Reshaping a nanobody against an OmpR family regulator

The target was a DNA-binding response regulator of the OmpR family from Sphingobacteriaceae, possibly just one domain of it: MKRILVIEDDQDIADIVEYALTEKYMVQTQTDNNLILNSIENFTPDLIMLDNQLGQKNAPEIIKQIKSVDAYKNIPFVLFSGHHDIKRIAIEIDADAYLAKPFSLVDLYSCIDLVLTDCA

The starting binder was this nanobody: EVQLVESGGGLVQAGGSLRLSCVASGITYGLNFMAWYRQPPGNERDWVATIWDDLIIYADSVKGRFTVSRDNAKNTLYLQMNSLEPEDTATYYCWDFWSDIWGQGTLVTVSS

Predicted structure:
């Protein structure tokens, strides 16, 4: 089973996304931005999902932190956001894919499977 | 503009049932990702249930007693509450995930 780390500071959203994904993937959530690198080290994800509207940090800062570690810099990531500029933001941070809110569960699964296939 | 209006609250005795409605307007993407929350008197707002497409998830405290459903033709989200307990007393809110809009709430009081 592929391993997906979901970075989301809203615990209710994190729980729902985890519930939706656990039939197909091994899933871990992280809601504390200070513990992201620990989660990556301990969980060894195949893909990272990142909400663009994280609390005190934003997605570009979080991705910069992750990519500063050589062992993690090639882990593919998917950006999801309700921001109307999500496409521009995804290009700025070199995301492997993005999901503009609103999206269906089918869109979510298709995006994850595509990124995991293309980056495998 | 998205607006949500809850209704169906009231006074009910323990063991009774109520059906709450949340009528939405201004939603162009359907009622595909929504939730019910409740706020007991003097306490913080608690999550009750979420519906996302065909996925429906309940808080442990209401599982088996509450059922979420929706009617997209009427733009209405429902919460069927059975076997009500005094601890279910709260103002119930619906919430649309995508717009981050809350309803104004409907009060449910469960007497012993």
């Amino acid at each position: 089973m592929k391993r997906i780390l979901v970075i989301e500071d809203d615990q209710d959203i994190a729980d729902i996304v985890e519930y939706a994904l656990t039939e197909k993937y091994m899933v871990q959530t992280q809601t504390d931005n200070n513990l992201i690198l620990n989660s990556i080290e301990n969980f060894t994800p195949d893909l990272i999902m990142l909400d663009n509207q994280l609390g005190q940090k934003n997605a570009p800062e979080i991705i910069k932190q992750i990519k500063s570690v050589d062992a993690y810099k090639n882990i593919p990531f998917v950006l999801f956001s309700g921001h109307h500029d999500i496409k521009r933001i995804a290009i700025e941070i070199d995301a492997d894919a993005y999901l503009a809110k609103p999206f269906s569960l089918v869109d979510l699964y298709s995006c994850i499977d595509l990124v995991l296939t293309d980056c495998a | 503009e998205v607006q949500l209006v809850e209704s169906g609250g009231g006074l009910v005795q323990a063991g009774g049932s109520l059906r709450l409605s949340c009528v939405a307007s201004g939603i162009t993407y359907g009622l595909n990702f929504m939730a019910w929350y409740r706020q007991p008197p003097g306490n913080e707002r608690d999550w009750v249930a979420t519906i996302w497409d065909d996925l429906i998830i309940y808080a442990d405290s209401v599982k088996g007693r509450f059922t979420v459903s929706r009617d997209n033709a009427k733009n209405t989200l429902y919460l069927q509450m059975n076997s009500l307990e005094p601890e279910d007393t709260a103002t119930y809110y619906c919430w649309d995930f995508w717009s981050d809009i809350w309803g104004q709430g409907t009060l449910v009081t469960v007497s012993s």

The site took in the target's helical residues D12, I13, I16, Y19, A20, L105 and V106, along with its loop residues D10, K101, P102, F103 and S104. Numbering runs sequentially along each chain and follows no antibody scheme. Nothing was measured: every structure and outcome here was computed. Each step altered the best design so far, which we will call the baseline.

We began with T to E at position 50, in the binder's CDR2, where the threonine rested against the target's I16. Introducing this change decreased the predicted affinity, and the baseline stayed. The variant had no reliable placement on the target. A charge is probably costly beside a hydrocarbon side chain like I16.

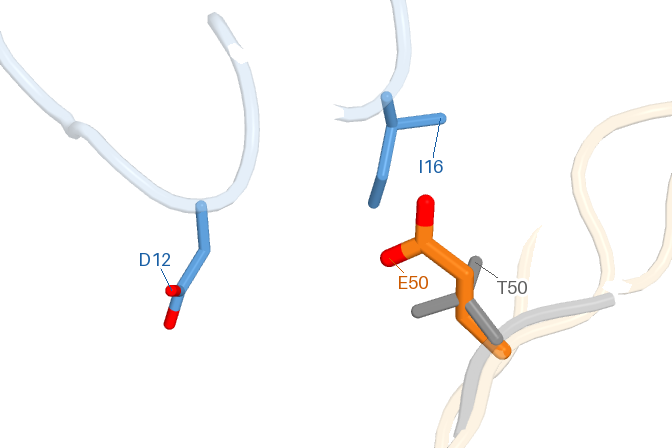
T to E at position 50, laid onto the earlier design's pose, with the old side chain gray, the new one orange and the target's D12 and I16 blue. Only one of the repeated predictions is pictured each time, with dashes for its possible hydrogen bonds; only those that persist from model to model count as bonds in the text.

Next came I to W at position 57, also in CDR2, where the isoleucine lay against the target's I16 and Y19. In simulations, this variant was predicted to bind less favorably than the baseline, and it was dropped. No trustworthy pose emerged, perhaps because the indole ring was too bulky for that spot on the helix.

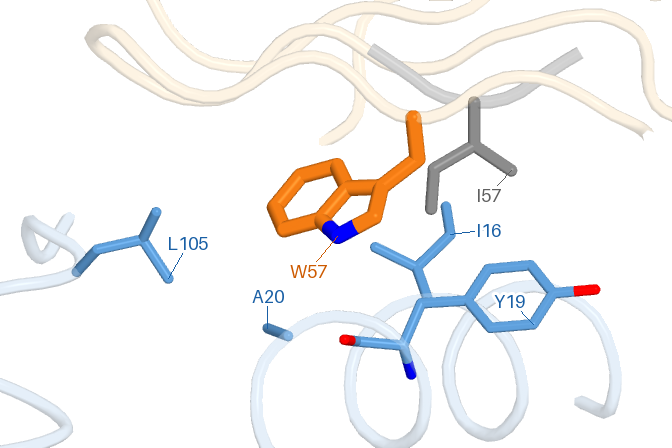
I to W at position 57, with the target's I16, Y19, A20 and L105.

In CDR3, we tried W to K at position 98. The tryptophan covered the target's K101, P102 and F103. With this change applied, predicted binding went down, so tryptophan stayed. The complex was left uncertain. Lysine offers no flat face to proline and phenylalanine rings, and its charge may have been repelled by K101.

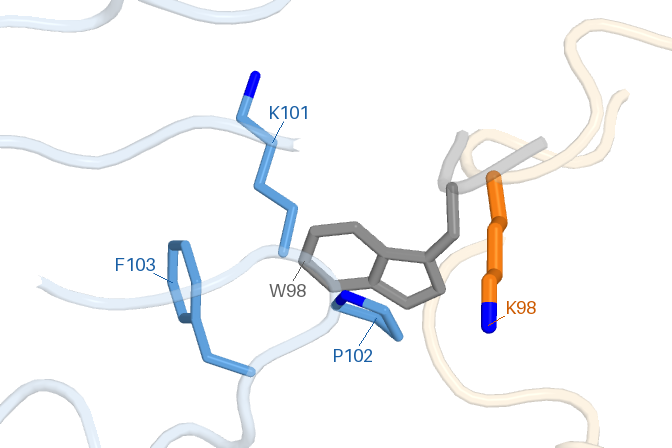
W to K at position 98, with the target's K101, P102 and F103.

Next door was F to Y at position 97, where the phenylalanine touched the target's I13. The variant was predicted to bind better and became the baseline. Tyrosine kept I13, leaned on the target's K101, and hydrogen-bonded to both that lysine and the target's D51, while the binder's D53 lost its packing on L105. The added hydroxyl plausibly suited this polar border of the site.

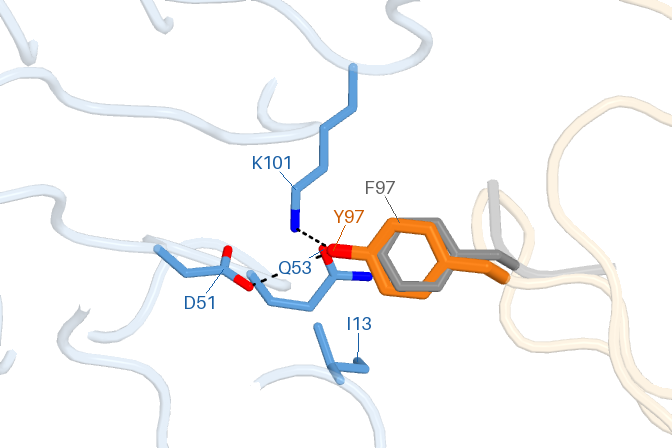
F to Y at position 97, with the target's I13, D51, Q53 and K101.

Then came W to I at position 98, replacing the ring that lay over the target's K101, P102 and F103. The computed affinity trailed the baseline's by a wide margin, and the change was discarded. The binder found no dependable pose. Being hydrophobic was apparently not enough here; the breadth of the ring seemed to matter.

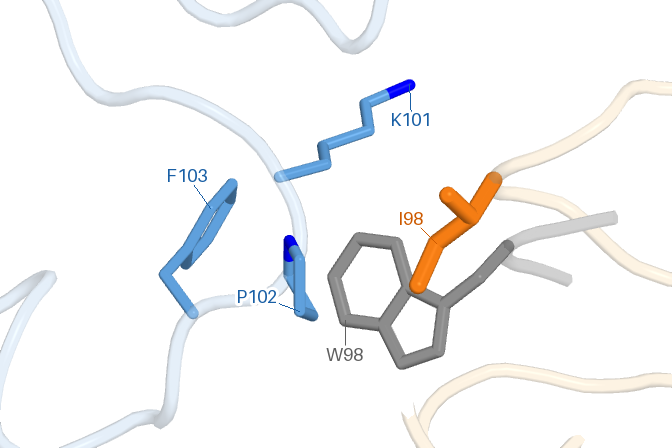
W to I at position 98, with the target's K101, P102 and F103.

Further along CDR3 was D to A at position 100, where the aspartate only grazed the target's L54. Given this change, the model expected essentially unaltered binding, and the baseline stood. Alanine made no lasting contact. The binder's W95 left the target's I13, and Y97 lost its hydrogen bonds to D51 and K101, which suggests that those bonds alone did not explain the tyrosine's advantage.

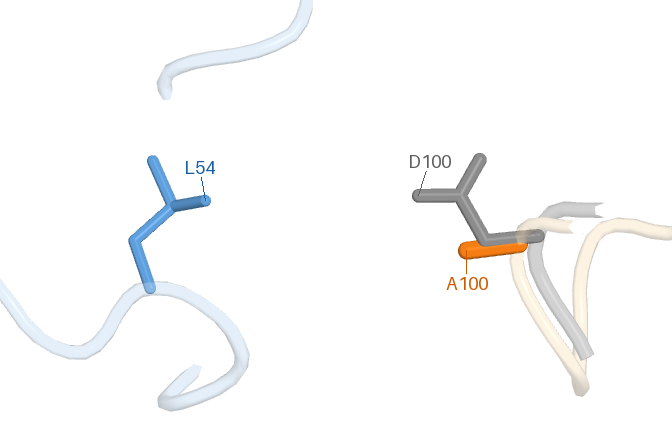
D to A at position 100, with the target's L54.

We then tried D to V at position 100, replacing the same aspartate at the fringe of the target's L54. Introducing valine left the predicted affinity about the same, and it was not kept. It formed no steady contact, Y97 again lost its hydrogen bonds, and the binder's W52 slipped off the target's A20. A small nonpolar group seemed to find nothing to hold.

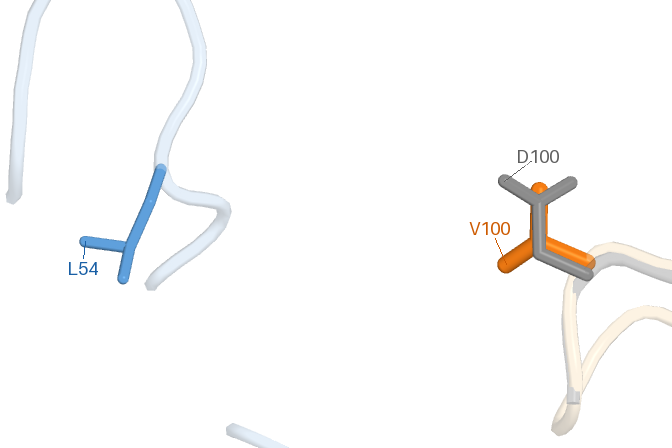
D to V at position 100, with the target's L54.

The following step was D to K at position 100, once more replacing the aspartate that brushed the target's L54. In simulations, this variant was predicted to bind more favorably, and it became the baseline. Lysine formed a salt bridge with the target's D10, and the binder's W52 gained a hydrogen bond to the backbone of F103. The binder gave up Y37's packing on D12, W95's on I13, and Y97's bond to D51. Since merely removing the acid had done little, the gain probably came from a long, positive side chain reaching D10.

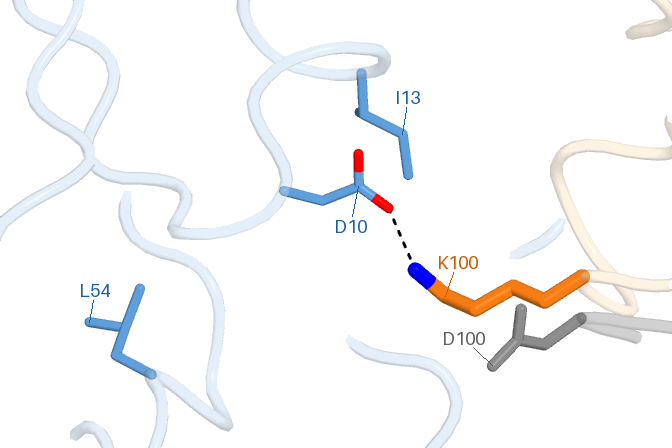
D to K at position 100, with the target's D10, I13 and L54.

Two changes then came together: T to M at position 50, beside the target's I16, and W to Q at position 98, over its K101, P102 and F103. With both applied, predicted binding fell sharply, and neither was kept. There was no credible pose. Losing the tryptophan fits the earlier results at 98, but the two effects could not be separated.

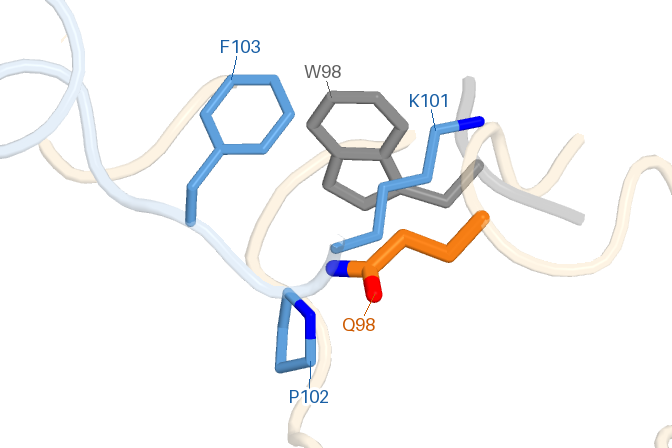
W to Q at position 98, with the target's K101, P102 and F103.

Back in CDR2 was L to I at position 55, where leucine nestled against the target's Y19, A20 and L105. The variant was predicted to bind worse, so leucine stayed. Isoleucine held only L105, and the binder's W52 lost its bond to the F103 backbone. Branching nearer the main chain may have fitted poorly among the neighbors present at this stage.

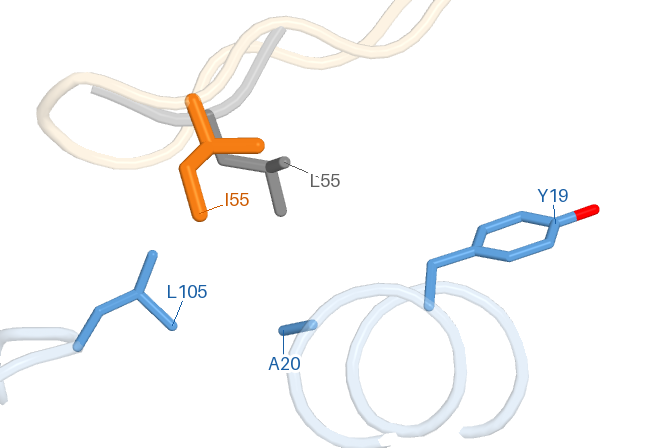
L to I at position 55, with the target's Y19, A20 and L105.

We moved to D to E at position 53. This CDR2 aspartate sat against the target's S104 and hydrogen-bonded to the backbone of L105. The modelled affinity fell short of the baseline's, and the change was dropped. Glutamate kept those contacts and added packing on L105, but the binder's W52 lost its bond to F103. The longer side chain may have nudged the loop, though the contacts gave no clear explanation.

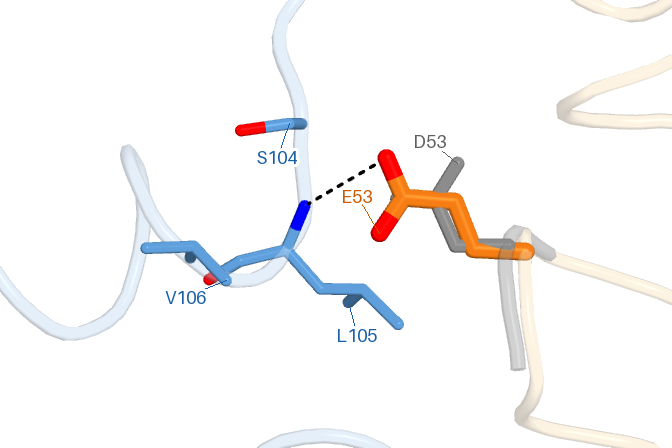
D to E at position 53, with the target's S104, L105 and V106.

In CDR1, we tried N to M at position 32, where asparagine hardly reached the target's F103. Given methionine, the model expected much the same binding, and the baseline remained. The new side chain settled against the target's P102 and F103, and the binder's W52 picked up L108. More contact did not translate into a better prediction.

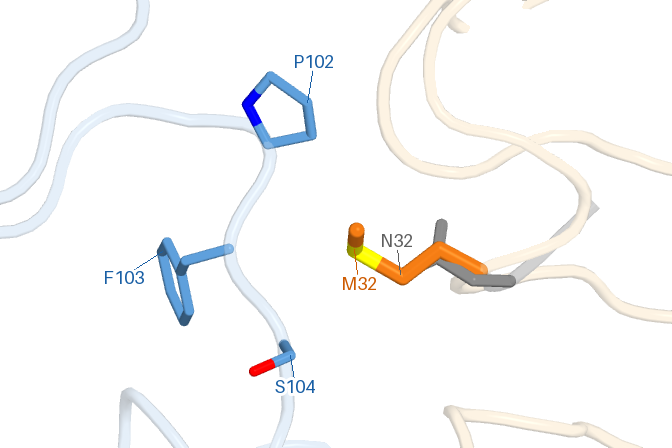
N to M at position 32, with the target's P102, F103 and S104.

Nearby was Y to F at position 29, where tyrosine rested on the target's P102. Introducing this change left the computed affinity roughly level, and it was not adopted. Phenylalanine spread across P102, F103 and S104, while the binder's N32 gained a hydrogen bond to the F103 backbone. The hydroxyl seemed dispensable.

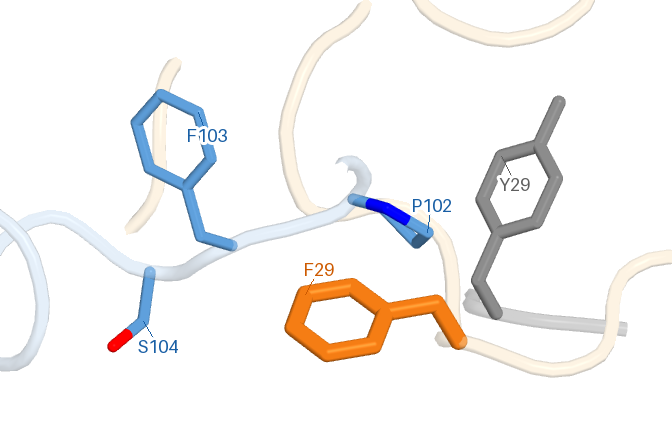
Y to F at position 29, with the target's P102, F103 and S104.

Then came I to N at position 57, replacing the isoleucine against the target's I16 and Y19. In simulations, the variant was predicted to bind far less favorably, and it was discarded. Asparagine touched only Y19. The binder's Y37 regained its packing on D12, but its K100 lost the salt bridge to D10 and ended up near the target's like-charged K101. That distant rearrangement may have cost more than the local change.

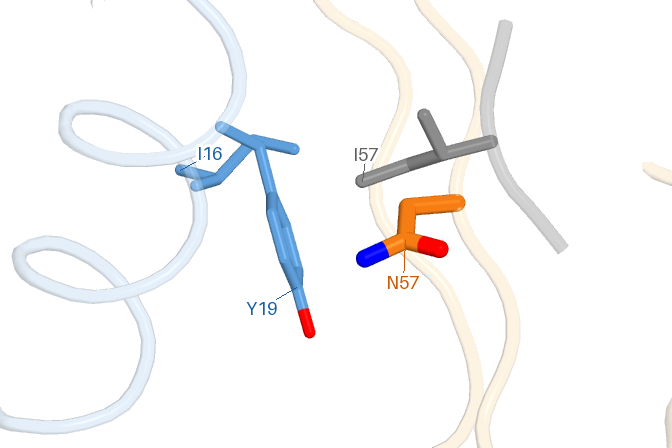
I to N at position 57, with the target's I16 and Y19.

Another step paired T to Y at position 50, against the target's I16, with D to N at position 53, which touched its S104 and bonded to the L105 backbone. With the pair applied, predicted binding dropped steeply, and the baseline held. The model could not place the binder with confidence. Crowding at 50 or a weaker hydrogen bond at 53 could have been responsible; neither change was tested alone.

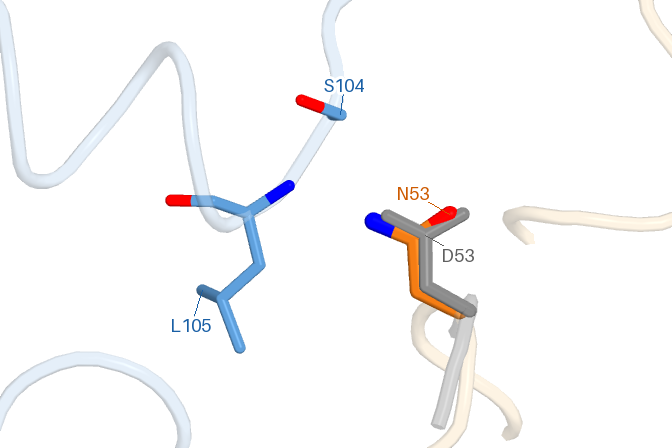
D to N at position 53, with the target's S104 and L105.

Next was W to F at position 52, in CDR2. The tryptophan lay among the target's I16, V17, F103 and L105 and hydrogen-bonded to the F103 backbone. The variant was predicted to bind better and became the baseline. Phenylalanine contacted I16, F103, S104 and L105, and the binder's N32 took over bonding to that backbone. The binder's F33 gained I13 and its D53 regained packing on L105, while Y37 lost its bond to D12 and T50 left I16. The smaller ring may have let the surrounding loops sit more snugly.

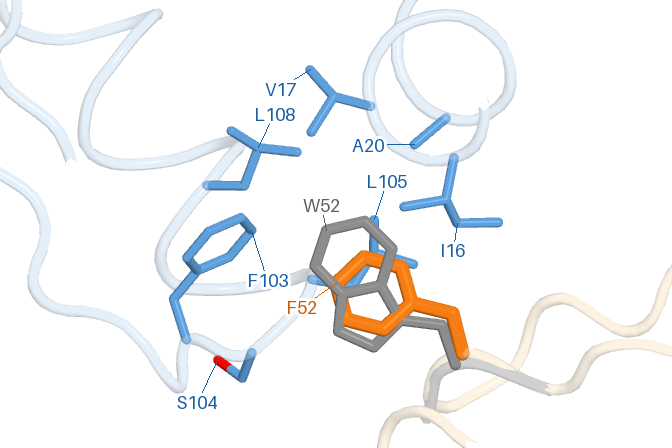
W to F at position 52, with the target's I16, V17, A20, F103, S104, L105 and L108.

We followed with F to R at position 52, replacing the ring seated among the target's I16, F103, S104 and L105. The predicted affinity lay far below the baseline's, so phenylalanine stayed. No convincing pose was found, probably because this largely hydrophobic pocket offered little to compensate for burying a charge.

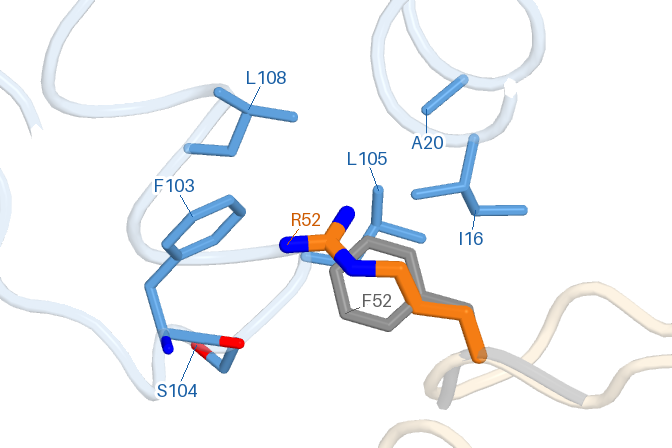
F to R at position 52, laid onto the earlier design's pose, with the target's I16, A20, F103, S104, L105 and L108.

Then we combined Y to S at position 29, on the target's P102, with L to I at position 55, against its Y19, A20 and L105. Given both, the model expected improved binding, and the pair entered the baseline. Each new residue kept its predecessor's partners, so the contacts did not explain the gain. Isoleucine at 55 had fared worse earlier, but position 52 then held tryptophan, and serine was never tried alone. Neither change can take the credit.

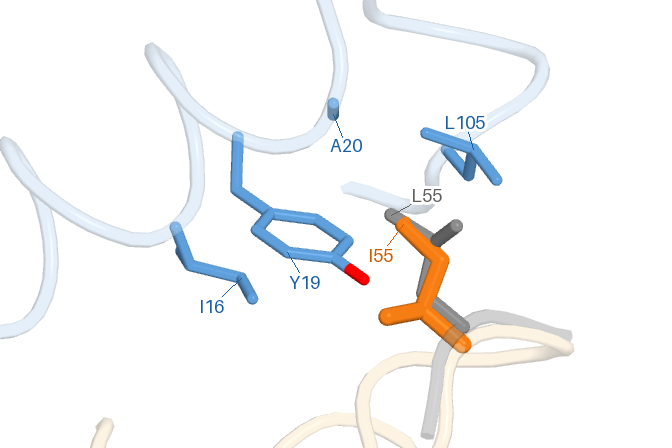
L to I at position 55, with the target's I16, Y19, A20 and L105.

We also tried I to Q at position 57, where isoleucine by now touched only the target's Y19. Introducing glutamine left the predicted affinity about unchanged, and isoleucine was retained. Glutamine merely skimmed I16 and Y19. Polarity alone therefore seemed a poor explanation for the asparagine result; side-chain length or the altered neighbors may have mattered.

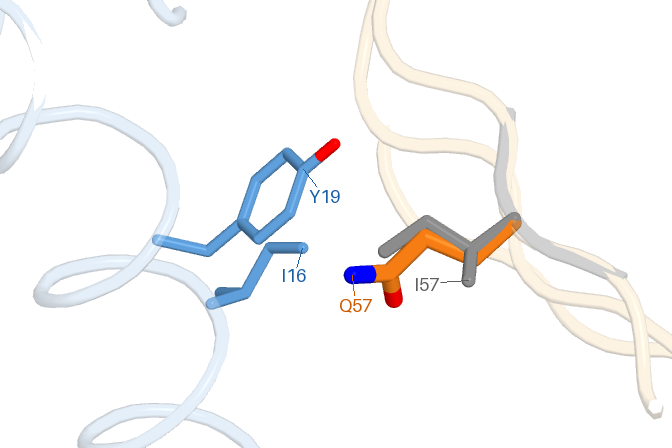
I to Q at position 57, with the target's I16 and Y19.

The best design overall carried Y to S at position 29, W to F at 52, L to I at 55, F to Y at 97 and D to K at 100. It was predicted to bind far better than the start, with a confidently modelled interface.

Its sequence was: EVQLVESGGGLVQAGGSLRLSCVASGITSGLNFMAWYRQPPGNERDWVATIFDDIIIYADSVKGRFTVSRDNAKNTLYLQMNSLEPEDTATYYCWDYWSKIWGQGTLVTVSS

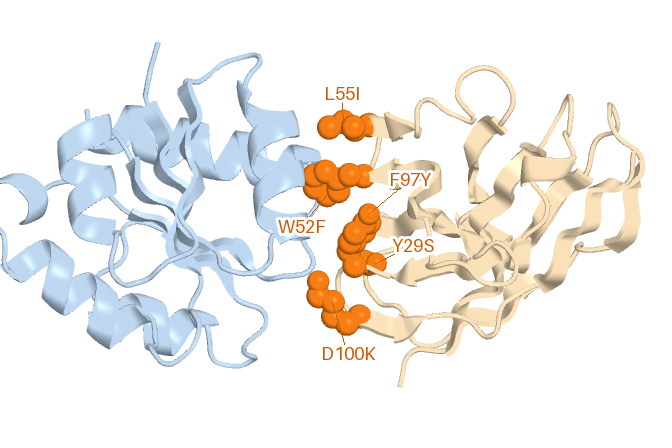
The whole final complex, with the target pale blue, the binder pale orange and the side chains that differ from the start as orange spheres.

So what did this target want? The predictions favored aromatic rings at two binder positions: phenylalanine at 52, among the target's I16, F103 and L105, and tryptophan at 98, across its I13, K101, P102 and F103. Around them, the binder's F33 covered I13 and I16, an aliphatic side chain at 55 met Y19, A20 and L105, and N32 and D53 bonded to the target's backbone. At the polar border, the predictions favored lysine at 100, paired with the target's D10, and tyrosine at 97, which ended up against D12. Positions 29 and 32 tolerated some variety.

The predictions argued against putting a charge at 50 or 52, replacing the tryptophan at 98, lengthening the aspartate at 53, or using tryptophan or asparagine at 57. They also favored judging each side chain together with its neighbors, since extra contacts alone were no guarantee of better modelled binding.